# A nanobody interface on Brevundimonas protein-disulfide isomerase

The starting design is a nanobody (VHH) that sets its three CDR loops against a largely helical face of a protein-disulfide isomerase from Brevundimonas. All structures and binding outcomes here are computed predictions, not measurements.

Target: MRVAGLATLTALAVLALGQPALAQQAVRPAPPPMAAPERVLAVDPADRTLGREDAPVTLTAYLSTVCSHCATWHEADFPEIKRRLIDTGQVRVVWRDLPTNPPELALAGAVLARCAAPEHYDDALGALFRGQATYLQSGNVDGWLISAATAAELPLDQAQACVSDDARYAEIETRARQASSLGVRSTPTLFLDGVVTSARTADEIEAAIAGQPRPAPPSAD

Starting binder: QVQLVESGGGVVQPGRSLRLSCAASGFHFIWYRVGWYRQAPGKQRELVASINPDGSFTNYADSVKGRFTISRDNSKNTMYLQMNSLKPEDTAVYYCATQSPGNRNPDGYDHWGQGTQVTVSS

Here is the predicted structure of the unmutated complex.
Amino acid sequence: MRVAGLATLTALAVLALGQPALAQQAVRPAPPPMAAPERVLAVDPADRTLGREDAPVTLTAYLSTVCSHCATWHEADFPEIKRRLIDTGQVRVVWRDLPTNPPELALAGAVLARCAAPEHYDDALGALFRGQATYLQSGNVDGWLISAATAAELPLDQAQACVSDDARYAEIETRARQASSLGVRSTPTLFLDGVVTSARTADEIEAAIAGQPRPAPPSAD
Amino acid sequence: QVQLVESGGGVVQPGRSLRLSCAASGFHFIWYRVGWYRQAPGKQRELVASINPDGSFTNYADSVKGRFTISRDNSKNTMYLQMNSLKPEDTAVYYCATQSPGNRNPDGYDHWGQGTQVTVSS
């Protein structure tokens, strides 16, 4: 019997949550249900994705449209991930929103991108990241949102009606709270098949899929 | 460089009408909820009317409902407040303001005009 696993599980009652308790051996209250990572990370029809639905690996990416590290990752690392792993059918990416500061701009970008038709979502998202530094450093929120709508072939009157819909903001906030139940508190946060990863490059993601730790500096790719 | 400029204030007799305008420059307010606030001497600033970016939803203070109409013309980057059946208690400085898209704070208006005086007296 693997008692080590049970012992670690028992200690979790102290961890998650509130804590009388390191000495209580009466009938313990059940720990609160852990978030069901499988349920929160399950792909649903509202998700925006890229790659084949039957790809053997799902990469879930929690991003913020105002996060500079997200923009860097999406511009510097994602193209090779797409070419090597997504276009080849090995990986499907699922795009998720985690608004970071300033949250009003993060939400506005996220809603604007989701106003696009699903097949143009990646065009909107890419434009938001490409324009992030230029537009937001100059305070040009209008240009930023217009550039994304233009890239997504989204007519401006449709974009305007869509971003006026308060329910769309509430939906993103609700999904972000669900992500918090998995400990997602910063962006980018990546999951491979429901397991959080520090991998960022195509090489690192490939190694993580294989179950191998990434070697200290990469010497071949 | 971002400016909101109110115009159309003045002195009128009770029962008359005024139309206030608010023109935006240095940005386009097509993404913004916009509103009119007023502040009478010795009183707190209060929301008078607001309108969402596409004009599909408006909100009014109870004290002006049925008398005031907010509207916007996004092609001219301008919003309006039509004020009918004016009363002495409508006397105030009127301000236009914008709320950034995605700002969920009800009091979170980010840009303000300088104000225009409306005086209703005999």
């Amino acid at each position: 019997m693997r008692v080590a696993g049970l012992a670690t599980l028992t200690a979790l009652a102290v961890l998650a949550l509130g804590q009388p308790a390191l000495a209580q051996q009466a009938v313990r209250p059940a720990p609160p249900p852990m978030a069901a990572p499988e349920r929160v990370l399950a792909v649903d029809p509202a998700d925006r994705t890229l790659g084949r639905e039957d790809a053997p690996v799902t990469l879930t990416a929690y991003l913020s449209t105002v996060c500079s590290h997200c923009a860097t990752w999406h511009e510097a690392d994602f193209p090779e991930i797409k070419r090597r792993l997504i276009d080849t059918g090995q990986v499907r990416v699922v795009w998720r929103d985690l608004p970071t500061n300033p949250p009003e701009l993060a939400l506005a970008g996220a809603v604007l991108a989701r106003c696009a038709a699903p097949e143009h979502y990646d065009d909107a998202l890419g434009a938001l990241f490409r324009g992030q530094a230029t537009y937001l450093q100059s305070g040009n929120v209008d240009g930023w949102l217009i550039s994304a709508a233009t890239a997504a072939e989204l007519p401006l009157d449709q974009a305007q009606a869509c971003v006026s819909d308060d329910a769309r903001y509430a939906e993103i906030e609700t999904r972000a709270r669900q992500a918090s139940s998995l400990g997602v508190r910063s962006t980018p946060t990546l999951f491979l098949d429901g397991v959080v990863t520090s991998a960022r490059t195509a090489d690192e993601i490939e190694a993580a899929i294989a179950g191998q730790p990434r070697p200290a500096p990469p010497s071949a790719d | 460089q971002v400016q909101l400029v109110e115009s159309g204030g003045g002195v009128v007799q009770p029962g008359r009408s005024l139309r206030l305008s608010c023109a935006a420059s240095g940005f386009h307010f097509i993404w913004y909820r916009v509103g009119w606030y007023r502040q009478a001497p010795g009183k707190q600033r209060e929301l008078v009317a607001s309108i969402n970016p596409d004009g599909s939803f408006t909100n009014y203070a109870d004290s002006v409902k049925g008398r005031f109409t907010i509207s916007r013309d996004n092609s001219k980057n301008t919003m309006y407040l039509q004020m009918n059946s004016l009363k002495p208690e409508d006397t105030a400085v009127y301000y236009c303001a914008t709320q950034s898209p995605g700002n969920r704070n009800p009091d979170g208006y980010d840009h303000w005009g300088q104000g225009t005086q409306v005086t209703v007296s005999s």

Numbering is sequential along each chain and follows no antibody scheme. In the binder's CDR1, W31 lies in a mostly hydrophobic target pocket, with H28 and I30 at its rim. CDR2 meets the target's Q160, A161 and S164. CDR3 rests against the target's E104 and A108 and reaches the acidic D166 and E173.

Each mutant is made from, and compared with, the best binder so far, called the reference.

## The pocket rim and the CDR3 contact

I30K on the binder lowers predicted binding relative to the reference. The isoleucine rests against the target's L156 and makes a backbone hydrogen bond with its Q160. The mutant cannot be placed reliably, but a charged lysine is plausibly a poor neighbour for that leucine.

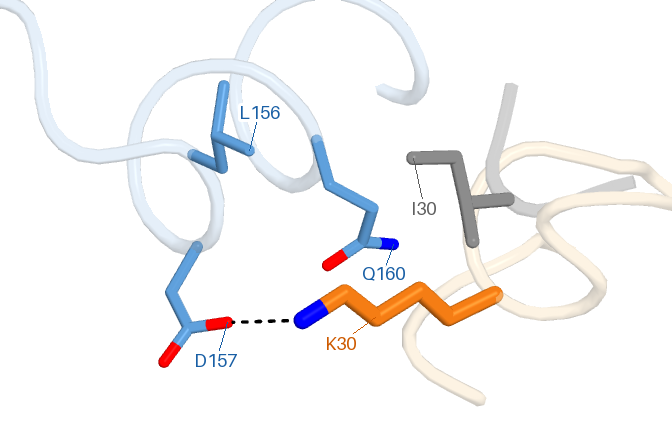
I30K beside target L156, D157 and Q160, with the old side chain gray, the new one orange and target residues blue. Dashes in these pictures mark polar contacts in a single prediction; a bond that most other predictions lack is treated as absent in the text.

With G102D, the binder is predicted to underperform the reference by a wide margin. Glycine only grazes the target's E104, L107, A108 and Y169. No dependable pose emerges for the mutant, whose aspartate may crowd this space and repel the target's E104.

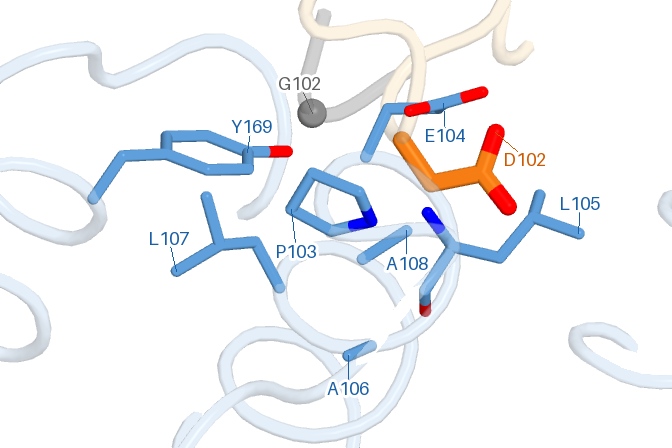
G102D laid onto the reference pose, with target P103 through A108 and Y169.

If the binder acquires R104Y, the complex is expected to be less stable. Arginine forms salt bridges with the target's D166 and E173 and lies against its Y169. The mutant's placement is uncertain, but a neutral tyrosine cannot replace the charge pairing, which probably accounts for the loss.

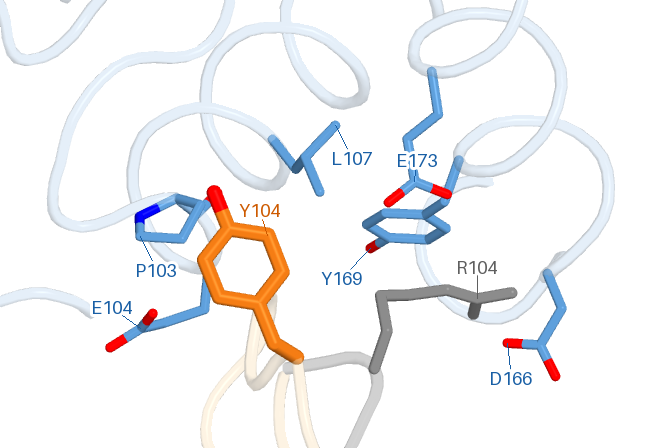
R104Y laid onto the reference pose, near target L107, D166, Y169 and E173.

## CDR2 and CDR3 against the helices

If the binder takes on D54G, its predicted engagement with the target is severely impaired. Aspartate leans on the target's Q160 and A161, whereas the mutant has no trustworthy pose. Glycine removes the side chain and may also loosen CDR2.

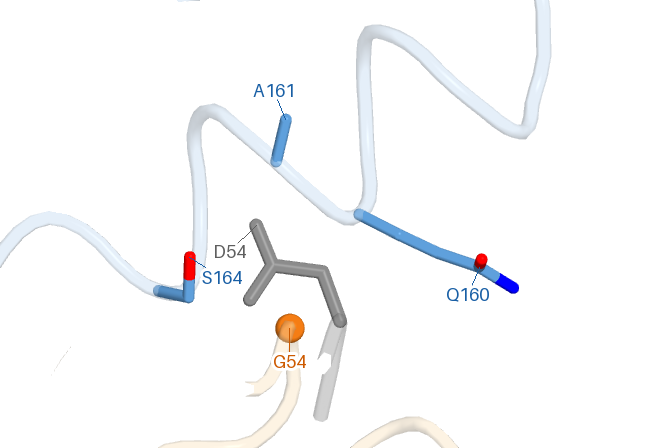
D54G with target Q160, A161 and S164.

P101I sends modelled binding far below the reference. Proline sits against the target's small A108, and its ring restricts the binder's backbone. The new contacts are uncertain, though isoleucine could both need more room and let the loop lose its shape.

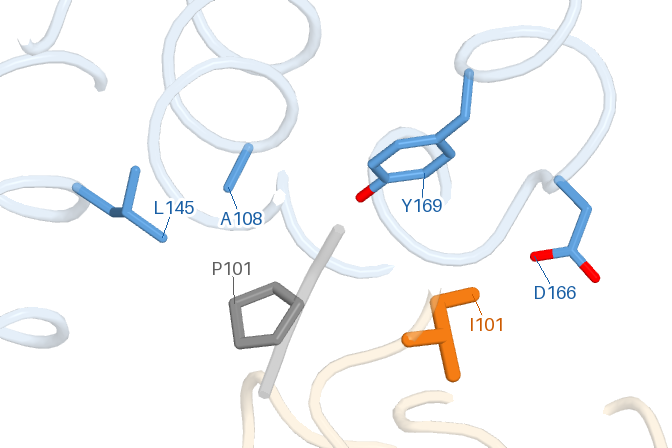
P101I laid onto the reference pose, with target A108, L145, D166 and Y169.

The R104N mutant is predicted to underperform the reference. It too lacks a reliable placement. Asparagine is short and neutral, unable to reproduce arginine's salt bridges with the target's D166 and E173. Since an aromatic and a small polar replacement both fall short, positive charge on a long side chain is the likely requirement.

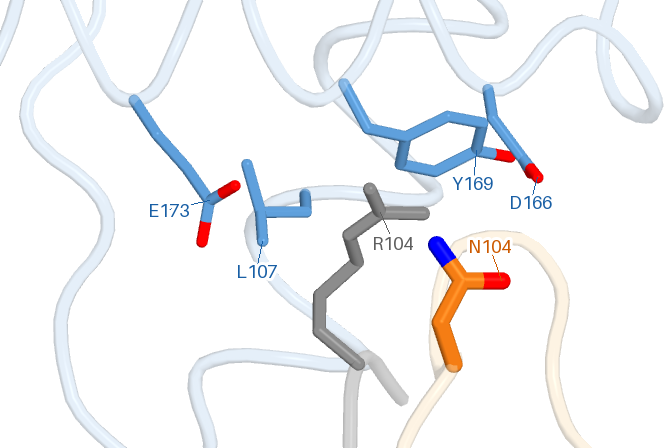
R104N with target L107, D166, Y169 and E173.

## CDR1 in and around the pocket

With W31S, the computed complex is much less stable. Tryptophan contacts the target's L112, L145, I146, L156, A159 and V163, along with the polar D142 and Q160. The mutant settles into no convincing pose, presumably because a small, polar serine leaves this pocket unfilled.

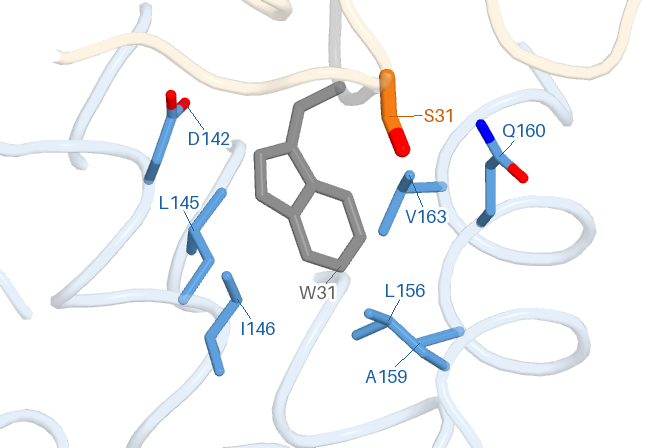
W31S laid onto the reference pose, among target D142, L145, I146, L156, A159, Q160 and V163.

With W31F, predicted engagement is enhanced, and this mutant becomes the reference. Phenylalanine keeps contact with the target's D142, L145, A159, Q160 and V163 but gives up L112, I146 and L156. Elsewhere, the binder's P101 gains contact with the target's V141.

The contacts alone do not explain the gain. One inference is that the smaller ring seats more comfortably while still supplying the hydrophobic bulk that serine lacks.

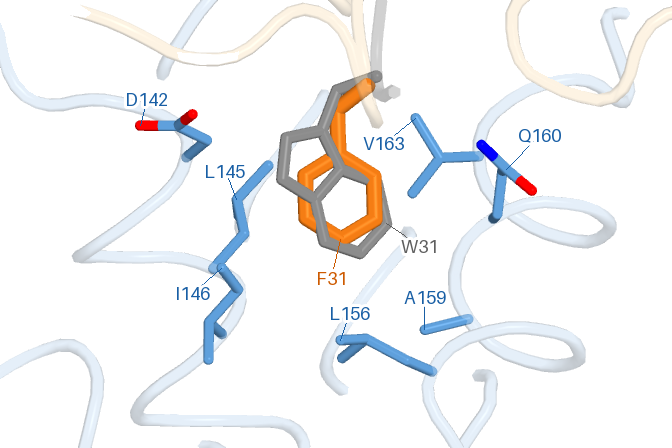
W31F among target D142, L145, I146, L156, A159, Q160 and V163.

H28T raises predicted binding sharply, so the reference now carries both W31F and H28T. Histidine touches the target's D142 and hydrogen bonds to it through the backbone. Threonine stays against D142 and forms a side-chain hydrogen bond, a natural role for a hydroxyl beside a carboxylate.

The neighbours gain too. Binder F29 adds a backbone hydrogen bond to target D142, binder F31 reaches target I146, and binder Y32 meets target V141, although binder P53 loses its backbone hydrogen bond to target Q160. The compact threonine seems to let CDR1 as a whole sit closer.

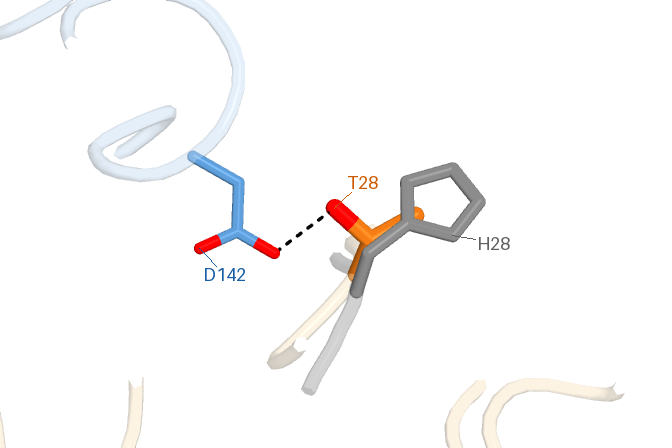
H28T beside target D142.

## Close approaches in CDR2 and CDR3

The P53A mutant is predicted to perform far below the reference. Proline rests on the target's S164, while alanine only skims S164 and Q160. The binder's neighbouring D54 also loses the backbone and side-chain hydrogen bonds that it makes to S164 in the reference. This suggests that proline holds the loop in shape for its neighbour.

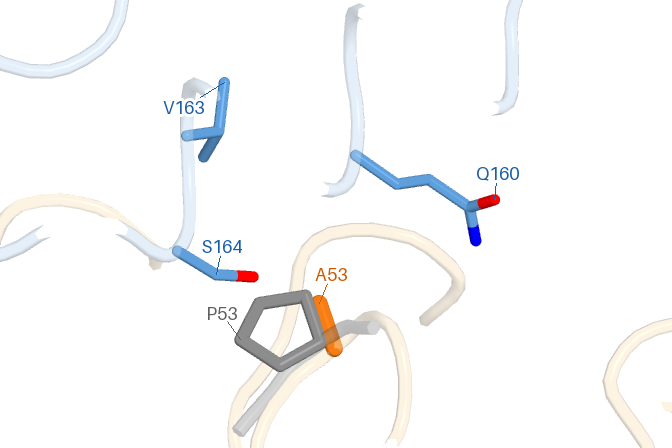
P53A with target Q160, V163 and S164.

If the binder acquires G102H, the modelled complex is far less stable. Where glycine makes only light contact, histidine presses against the target's V141 and L145 and hydrogen bonds to its D142, and the pose shifts. The binder's Y32 and S100 gain hydrogen bonds to D142, and its P53 meets target Q160. However, binder T28 loses its hold on D142, and binder F29 loses its backbone bond there.

New contacts can displace more useful ones. Taken with G102D, this result suggests that the reference pose leaves little room for a side chain here.

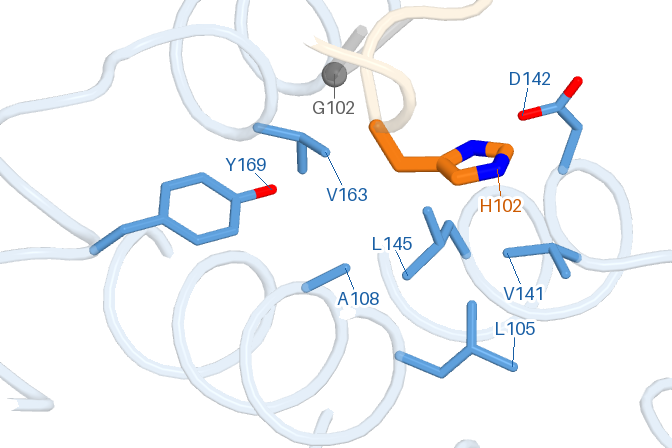
G102H with the reference binder laid onto the new pose, near target A108, V141, D142, L145 and Y169.

## The pocket and the helix bearing Q160

If the binder takes on F31L, its engagement is expected to be greatly impaired. Leucine retains the target's L145, A159, Q160 and V163 but loses D142, I146 and L156. The binder's F29 and I30 lose their backbone hydrogen bonds to D142, and its Y32 leaves target V141. A new backbone bond from binder T28 to D142 and a contact from binder P101 to L145 apparently cannot compensate. Hydrophobicity alone seems insufficient, and the ring's size and flat shape may brace the loop.

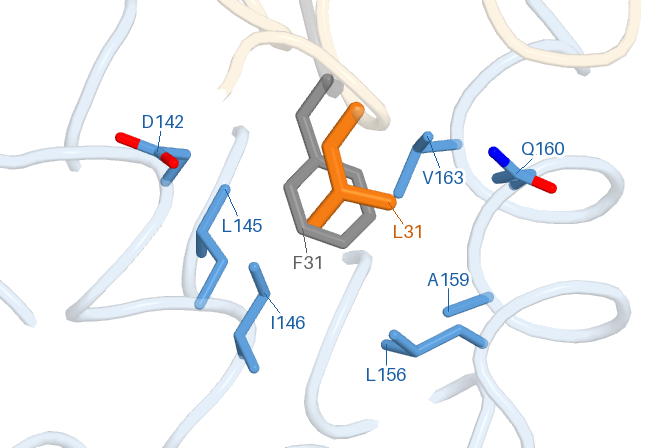
F31L among target D142, L145, I146, L156, A159, Q160 and V163.

D54S drops predicted binding far below the reference. Aspartate lies against the target's Q160, A161 and S164 and hydrogen bonds to S164, while serine scarcely reaches them. Binder F31 also loses contact with target L156. As with glycine, the replacement probably lacks the reach to secure CDR2 to this helix.

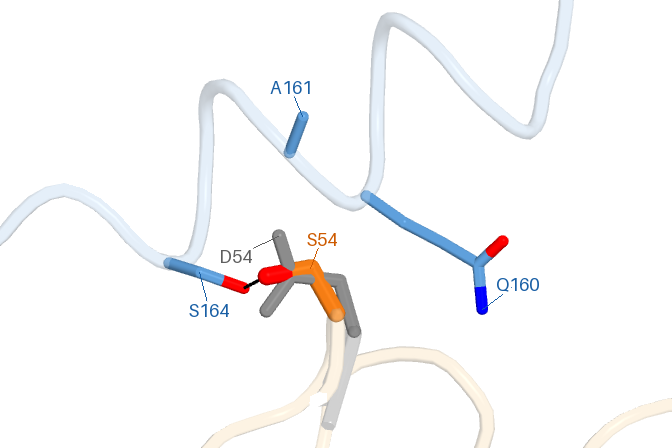
D54S with target Q160, A161 and S164.

The I30N mutant is predicted to perform much like the reference, which stays unchanged. Asparagine keeps the backbone hydrogen bonds with the target's D142 and Q160 and adds side-chain bonds to both, in place of isoleucine's contacts with target I146 and L156. Binder P101 gains target L145, while binder Y32 loses target V141. At this mixed rim, polar bonds appear to offset the lost hydrophobic contact, a trade that lysine may be too long to make.

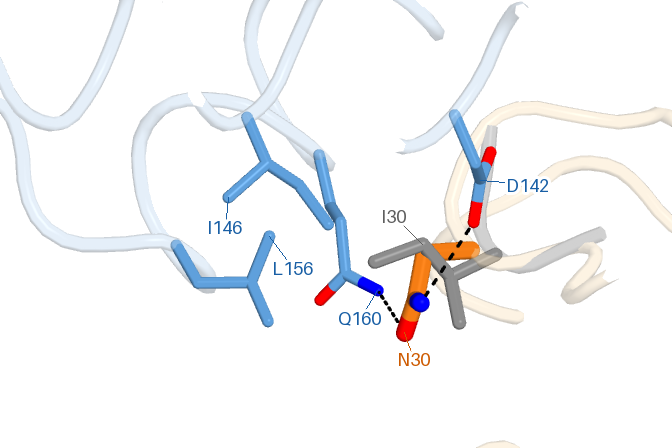
I30N with target D142, I146, L156 and Q160.

## The whole interface

The best design of the series carries H28T and W31F. Its predicted binding is far better than that of the start, and its interface is modelled with confidence.

Final binder: QVQLVESGGGVVQPGRSLRLSCAASGFTFIFYRVGWYRQAPGKQRELVASINPDGSFTNYADSVKGRFTISRDNSKNTMYLQMNSLKPEDTAVYYCATQSPGNRNPDGYDHWGQGTQVTVSS

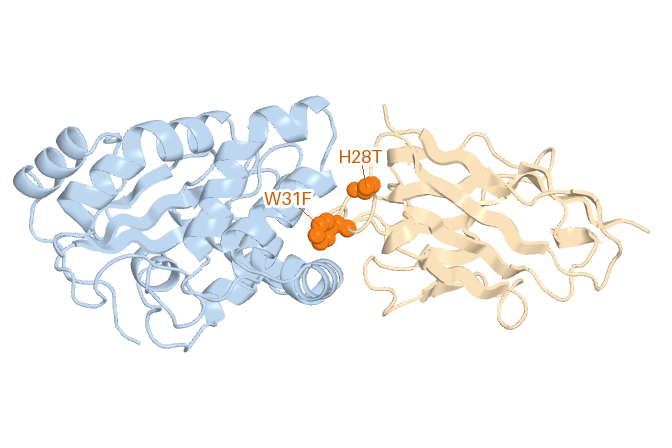
The final complex, with the target pale blue, the binder pale orange and the side chains changed by H28T and W31F as orange spheres.

The predictions favor a binder whose CDR1 puts phenylalanine at 31 into the hydrophobic pocket and threonine at 28 beside the target's D142, supported by backbone hydrogen bonds along the loop. Binder position 30 accepts isoleucine or asparagine. In CDR2, they favor a rigid P53 and a D54 that hydrogen bonds to the target's S164. In CDR3, they favor proline at 101, glycine at 102 and a long, positive R104 facing the target's D166 and E173.

The binder changes they disfavor are serine or leucine at 31, lysine at 30, replacement of either proline, a shorter residue at 54, added bulk at 102 and loss of the charge at 104.